Substitutions in a minibinder directed at a Thermotogae antitoxin

The site on this antitoxin from Thermotogae posed two chemical problems at once. It offered an exposed strand edge, whose backbone needed hydrogen-bond partners, and flanking aliphatic and aromatic side chains, which needed cover from water. A 75-residue minibinder had to accommodate both in one pose. All structures and reported effects came from computational prediction, not from measurement.

Target sequence: MDLSRVSFYSLADAKARFSQVVEEAKTKDVVVTKNGVPAVAVIDYEKYKKLMEFMDEILDTYLLDIGNVEKYLELKRYFEFNDSQEV

Starting binder sequence: SMTREEKIEAIADGLQRSNERGFPAPVPLILKDPEGRPMVLVVMPLPPNATREQYLERAEVALELAEAFEEATSQ

Modelled complex:
Amino acid sequence: MDLSRVSFYSLADAKARFSQVVEEAKTKDVVVTKNGVPAVAVIDYEKYKKLMEFMDEILDTYLLDIGNVEKYLELKRYFEFNDSQEV
Amino acid sequence: SMTREEKIEAIADGLQRSNERGFPAPVPLILKDPEGRPMVLVVMPLPPNATREQYLERAEVALELAEAFEEATSQ
């Protein structure tokens, strides 16, 4: 991990300096810790979407390659249901 | 709408489901001011042997941050 690209805040500091947290999150990853343990990351929404789309593609390829069709179909139904939203 | 306790339970449930599926469950807490870039809170996964109390604690951290952001952007 390249720590120069990550800013760490305790929960108390993040709450106290929240405008700083938001500004830094625009250009680098921000991680909030609780008792020294990473708990929550603040990430650009478009970056998050791209990462999740990439992960979905990798999981689809991996699950099909190893023949876990049942898990693959379960994931596909879950995403299709959430995407269609109820009318 | 959901109470604070109901929100914490829902986030914790999502984290536990993420462990069962083997990938992160995002918390859909979108942080944006009206004219700024939207941000997302991503709750870090817990190890497989985590207790329910640990999931609830992690969920509360996420909610506290979301509340702080909403307060700051509404002022």

In the starting design, the binder's second strand and the following loop paired with the target backbone through P38, V40, V42 and M44. The binder's second helix lay against target L11, K15, F18 and V32. Each variant was made from the best design so far, termed the parent, and compared with it. Substitutions always refer to the binder, and target residues are labelled as such.

1. L41T/A72S was predicted to bind far worse than the starting design. L41, in the second strand, had rested against target V40 and V42, whereas A72, in the second helix, had only grazed target F18. The variant could not be placed reliably, so its contacts were unknown. A shorter, polar threonine probably covered the target valines poorly.

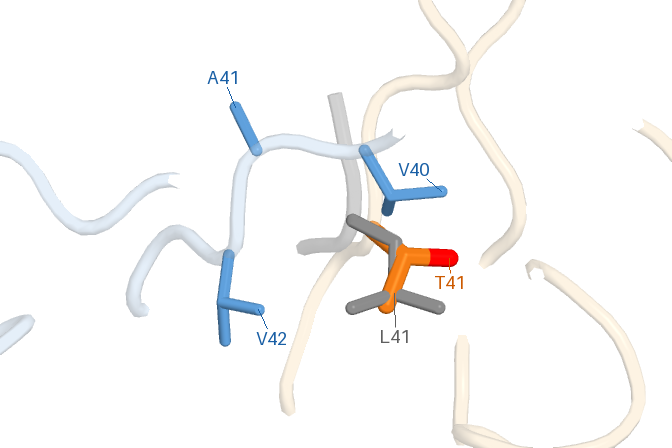
L41T near target V40, A41 and V42, with the old side chain in gray, the new one in orange and target residues in blue. The close-ups each come from a single predicted structure, whose polar contacts are dashed; the text follows the consensus of the predictions, so the two can differ.

2. L41T/A72G was also predicted to bind far worse, again without a dependable pose. Glycine removed the methyl group near target F18 and may have loosened the helix. The recurrence pointed to the shared loss of L41, although neither variant tested it alone.

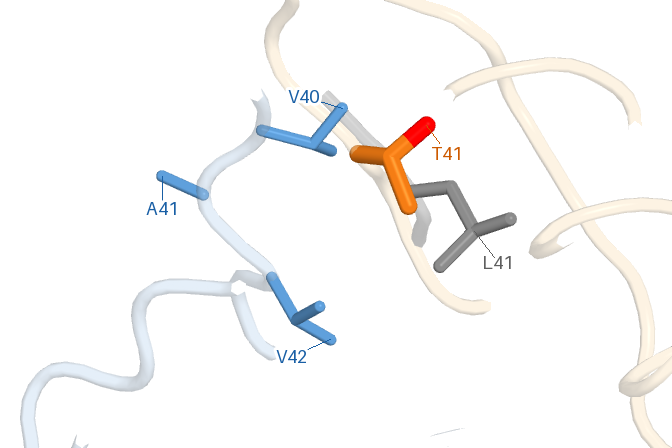
L41T, from the second variant, beside target V40, A41 and V42.

3. V42F/M44F was predicted to bind better and became the parent. In the second strand, F42 kept the backbone hydrogen bond to target A41 and the contacts with target I43 and Y48, and it also reached target L51. In the adjoining loop, F44 kept the bond to target A39 and exchanged contact with target V40 for target V31 and P38, while binder V43 picked up target V40. Broader nonpolar coverage apparently outweighed losing the R37 salt bridge to target D44 and the P38 backbone bond to target Y45.

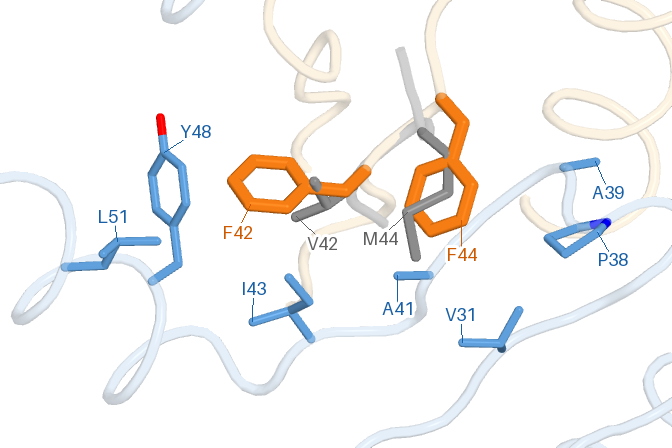
V42F and M44F with target V31, P38, A39, A41, I43, Y48 and L51.

4. P38Y/E64I gave worse predicted binding. Tyrosine, like proline, met target Y45 from the second strand. In the second helix, I64 still touched target L11 but could not form the glutamate's salt bridge with target K15, a plausible cost. Binder F23 and A25 also lost contact with target L75 and Y78, respectively.

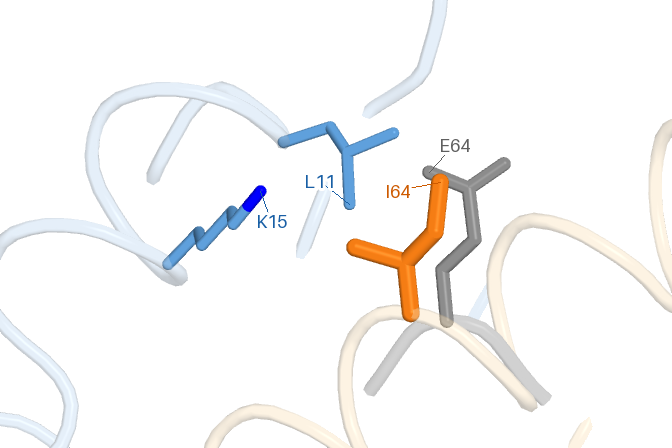
E64I next to target L11 and K15.

5. For L29M/F44V, predicted binding was far worse. M29, in the first strand, preserved the contact with target V87. V44 retained the backbone bond to target A39 and touched target V40, but no longer reached target V31 or A41. Among other shifts, binder M39, V43 and L65 lost contact with target V42, V40 and F18, respectively. The smaller side chain at 44 was the likelier cause, suggesting that the backbone bond alone was insufficient there.

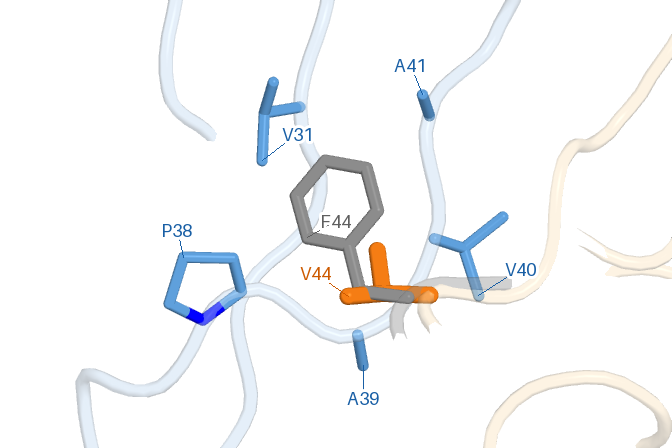
F44V among target V31, P38, A39, V40 and A41.

6. P38Y/M39L was predicted to bind better and was carried forward. Both second-strand residues kept their partners: target Y45 for Y38, and target F18, V22 and V42 for L39. Binder F44 lost target V31, so the contacts did not explain the gain, although the less flexible leucine may have fitted its hydrophobic patch at lower entropic cost. Since P38Y was tolerated here, E64I became the stronger suspect in variant 4.

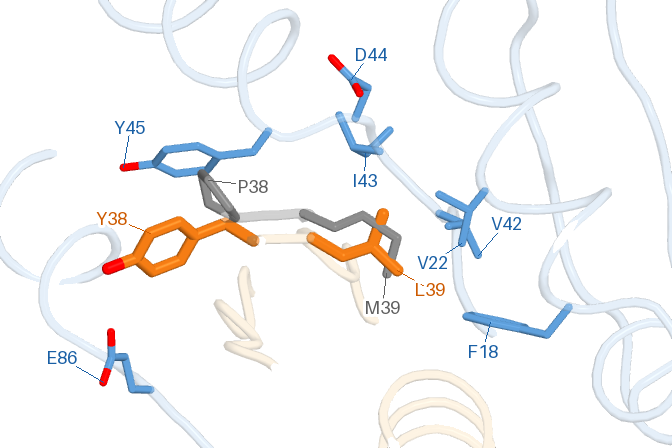
M39L and P38Y with target F18, V22, V42, I43, D44, Y45 and E86.

7. V40L/A62K was predicted to bind far worse, and no credible pose emerged. V40 had hydrogen-bonded to the backbone of target I43 while nestling against target I43, Y45 and Y48. A62, in the second helix, had lain just within reach of target V40. Leucine may have fitted the strand less well, or lysine may have brought bulk and charge too near a nonpolar surface.

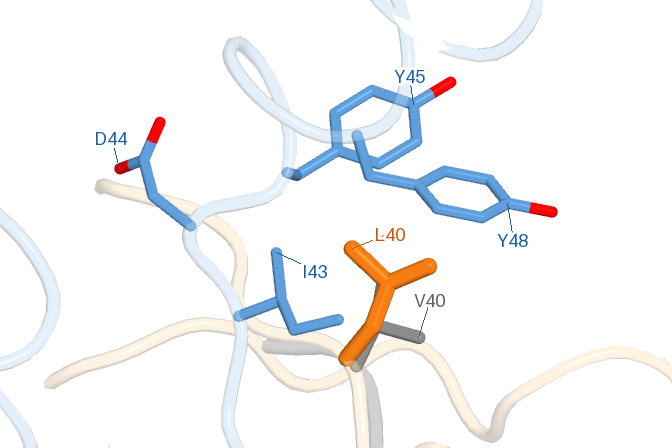
V40L alongside target I43, D44, Y45 and Y48.

8. E35N/F42V/A72E left predicted binding about the same, and the parent was retained. Loop position 35 made no consistent target contact with either side chain. V42 kept its backbone bond and its contact with target I43 but lost target Y48. E72 settled against target S19, and binder A68 lost target K15. Unless these effects cancelled, the ring at 42 was dispensable.

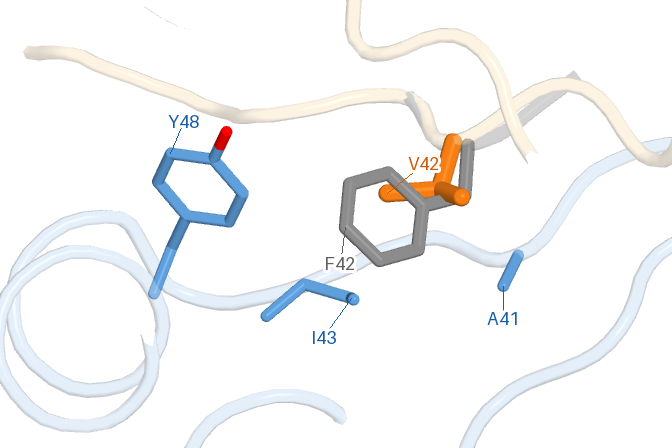
F42V with target A41, I43 and Y48.

9. Y38L/F42V likewise was predicted to bind about as well as the parent and was not adopted. The pose shifted, but L38 still met target Y45, and V42 again gave up target Y48 while holding target A41 and I43. Neither position appeared to require an aromatic ring, which indirectly suggested that M44F had contributed more than V42F in variant 3.

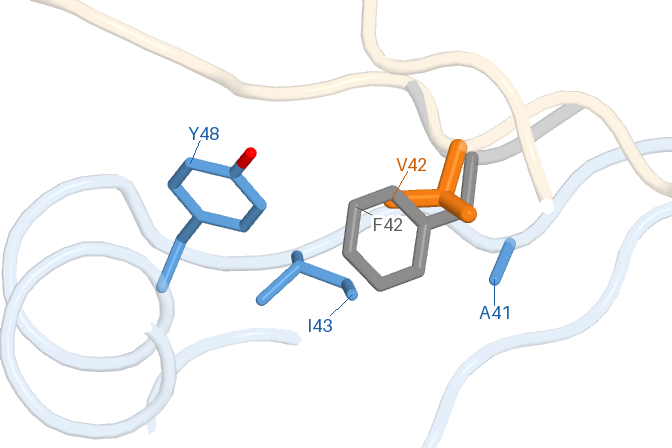
F42V, from the ninth variant, beside target A41, I43 and Y48.

10. R21W/F23V/V40I was predicted to bind worse. R21, in the first helix, and F23, in the next loop, had brushed target F81 and Y78, respectively, and their replacements made no lasting contact. I40 reproduced the valine's backbone bond and its contacts with target I43, Y45 and Y48. The decline could have reflected either the peripheral losses or subtle crowding by the extra carbon at 40.

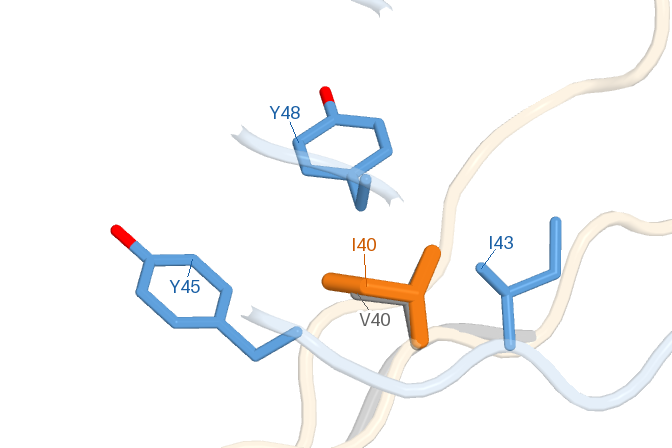
V40I with target I43, Y45 and Y48, with the earlier binder superimposed on the new pose.

11. With L31M/F42I/L65F, the binder was predicted to bind far worse. M31, in the first strand, skimmed target V42 instead of target V87, and I42 kept the phenylalanine's partners. In the second helix, F65 retained target L11, F18 and V32 but traded target V40 for target A14 and V42. The pose moved, binder L39 and L41 lost target F18 and V42, respectively, and binder R37 approached the like-charged target K26. Despite a new backbone bond from Y38 to target Y45, the ring at 65 seemed to have displaced neighbouring packing.

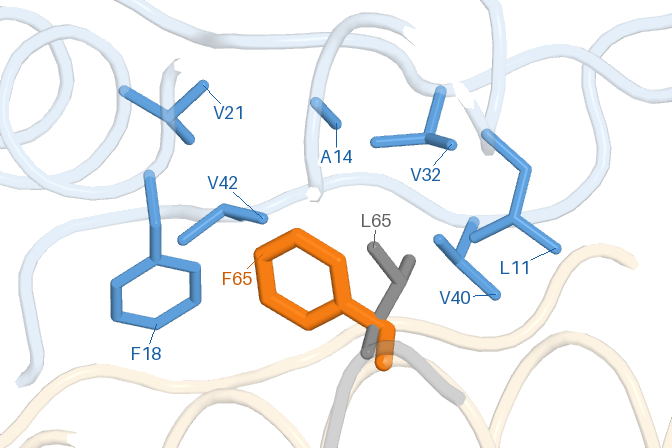
L65F amid target L11, A14, F18, V21, V32, V40 and V42.

12. L65R/F69M was predicted to bind far worse, leaving the arrangement of the complex uncertain. From the second helix, L65 had filled the space among target L11, F18, V32 and V40, and F69 had covered target F18 and V22. Burying an arginine among these nonpolar groups was probably costly, and losing the ring at 69 may have added to the penalty.

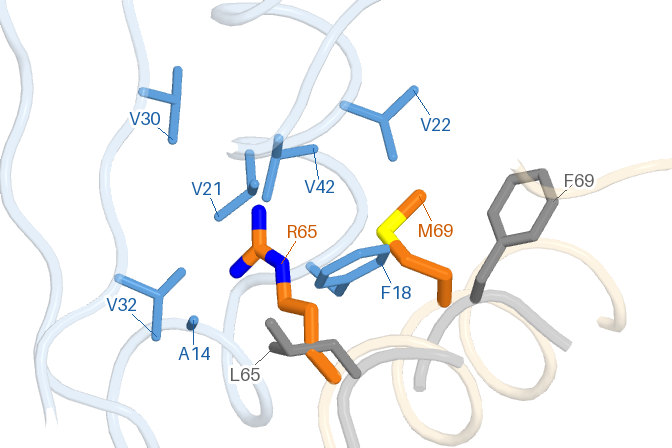
L65R and F69M superimposed on the parent's pose, with target A14, F18, V21, V22, V30, V32 and V42.

13. Far worse binding was predicted for F23M/L41E, which had no trustworthy pose. F23 had made only marginal contact with target Y78, while L41 had covered target V40 and V42. A carboxylate would lose hydration against those valines without gaining a countercharge. Together with the threonine variants, this suggested that position 41 needed a nonpolar side chain.

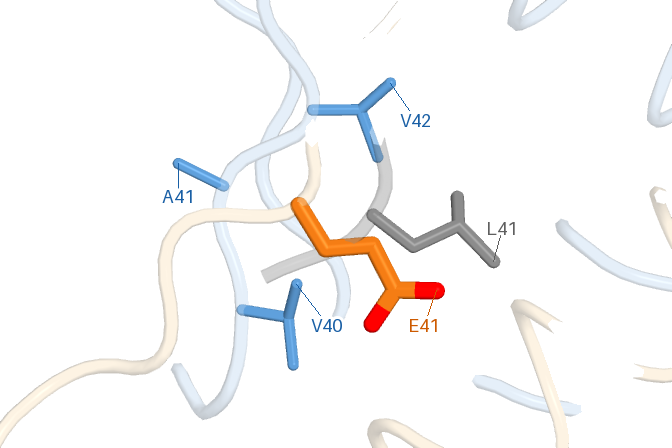
L41E facing target V40, A41 and V42.

14. F23I/V40W was predicted to bind far worse and could not be positioned with confidence. The loop substitution affected only a glancing contact with target Y78. Tryptophan, however, put a large indole where valine had fitted among target I43, Y45 and Y48, and it may have obstructed strand pairing.

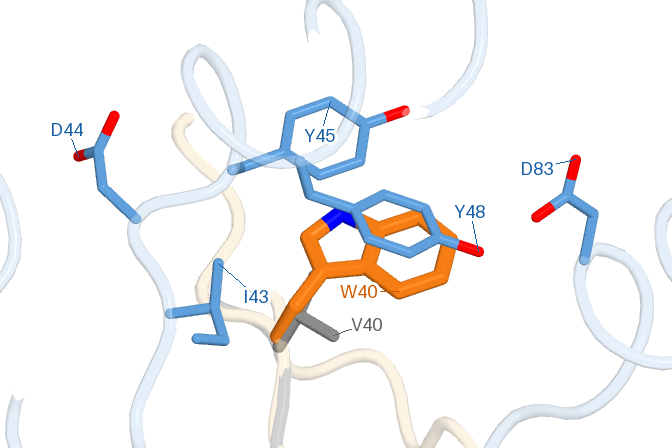
V40W superimposed on the parent's pose, with target I43, D44, Y45, Y48 and D83.

15. P28T/L46P/A72I was predicted to bind better and replaced the parent. T28, in the first strand, kept contact with target Y48 and N82, and loop position 46 remained without a stable target partner. I72 turned a marginal contact with target F18 into firm packing. Binder F44 gained target V40, while A68 lost target K15. Better burial of target F18 was a plausible explanation, but threonine's strand preference or a stiffer loop could also have helped.

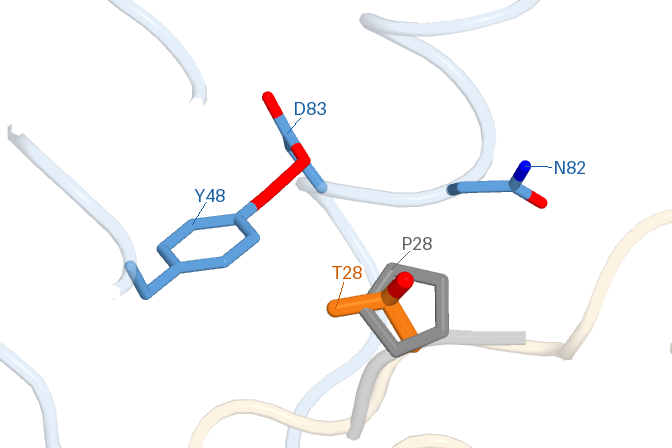
P28T near target Y48, N82 and D83.

16. R21V/V40F/A62M was predicted to bind far worse. V21 abandoned the arginine's contacts with target Y78 and F81, and M62, like alanine, scarcely reached target V40. F40 kept the backbone bond to target I43 but lost its packing against that residue. In the shifted pose, binder T28 and F42 lost target Y48, and R37 again neared target K26. Crowding at 40 was consistent with all the larger side chains tried there.

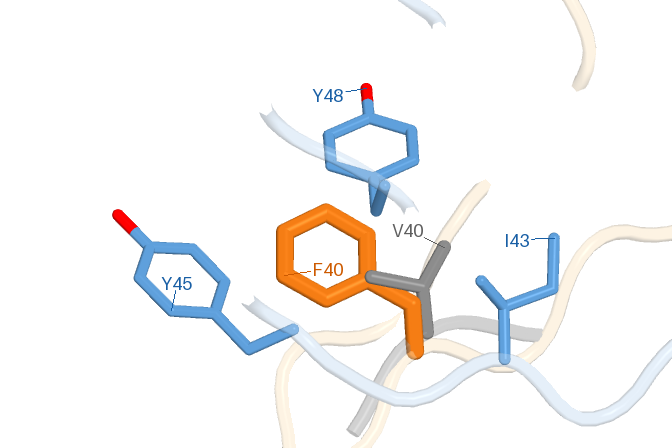
V40F with target I43, Y45 and Y48.

17. P24D/F69M had worse predicted binding. The loop aspartate lost the proline's faint contact with target Y78. M69 still touched target F18 but no longer reached target V22, and binder F44 lost target P38. Methionine apparently covered this patch less fully than the aromatic ring had.

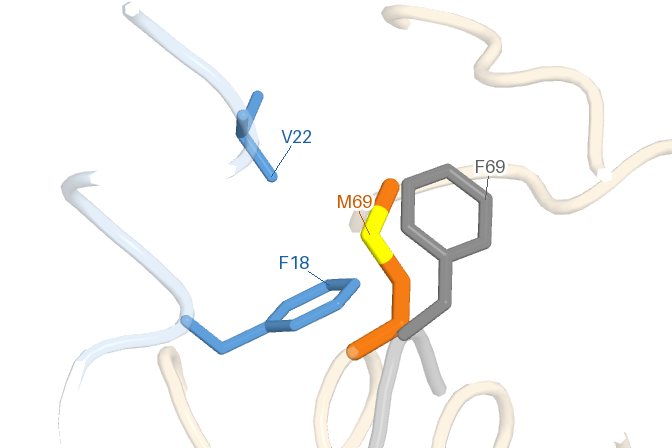
F69M against target F18 and V22.

18. S18N/F69I was predicted to bind far worse. N18, in the first helix, gained a contact with target Y78 that serine had lacked. I69, like methionine, kept target F18 and lost target V22. The repeated loss implicated the reach of phenylalanine, although a cost from N18 could not be excluded.

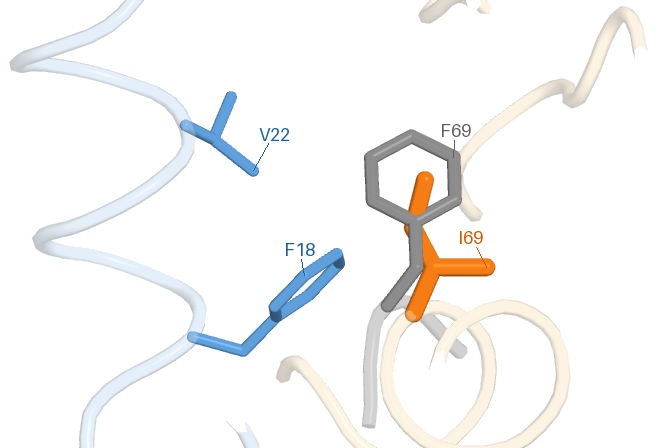
F69I beside target F18 and V22.

The best design overall was variant 15, which carried P28T/P38Y/M39L/V42F/M44F/L46P/A72I. It had a confidently modelled interface and was predicted to bind far better than the starting design.

Final binder sequence: SMTREEKIEAIADGLQRSNERGFPAPVTLILKDPEGRYLVLFVFPPPPNATREQYLERAEVALELAEAFEEITSQ

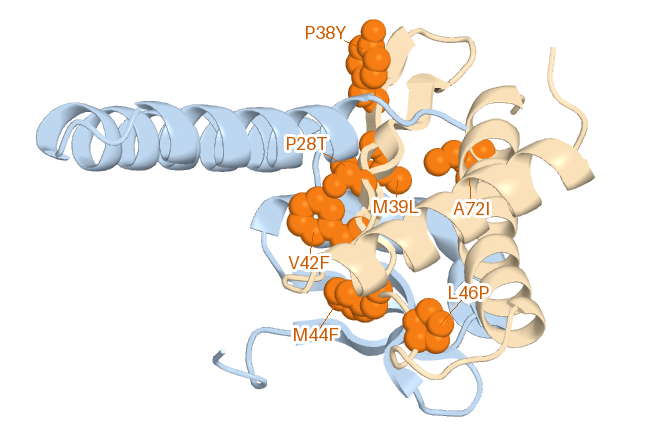
The final complex, with the target in pale blue, the binder in pale orange and side chains that differ from the start as orange spheres.

For this target, the predictions favored a paired strand flanked by closely fitted hydrophobic side chains, though each preference was inferred from combined substitutions. Binder positions 40, 42 and 44 supplied backbone bonds to target I43, A41 and A39. The preferred side chains were a compact valine at 40, leucine at 39 and 41, and a large nonpolar group such as phenylalanine at 44. Positions 38 and 42 accepted aromatic or aliphatic residues.

On the second helix, the predictions favored leucine at 65, phenylalanine at 69 to span target F18 and V22, and possibly isoleucine at 72. They also supported keeping E64 opposite target K15 and, more tentatively, R21 near target Y78 and F81. They disfavored polar or charged residues at 41, added bulk at 40, an aromatic ring or a charge at 65, valine at 44, and loss of the ring at 69.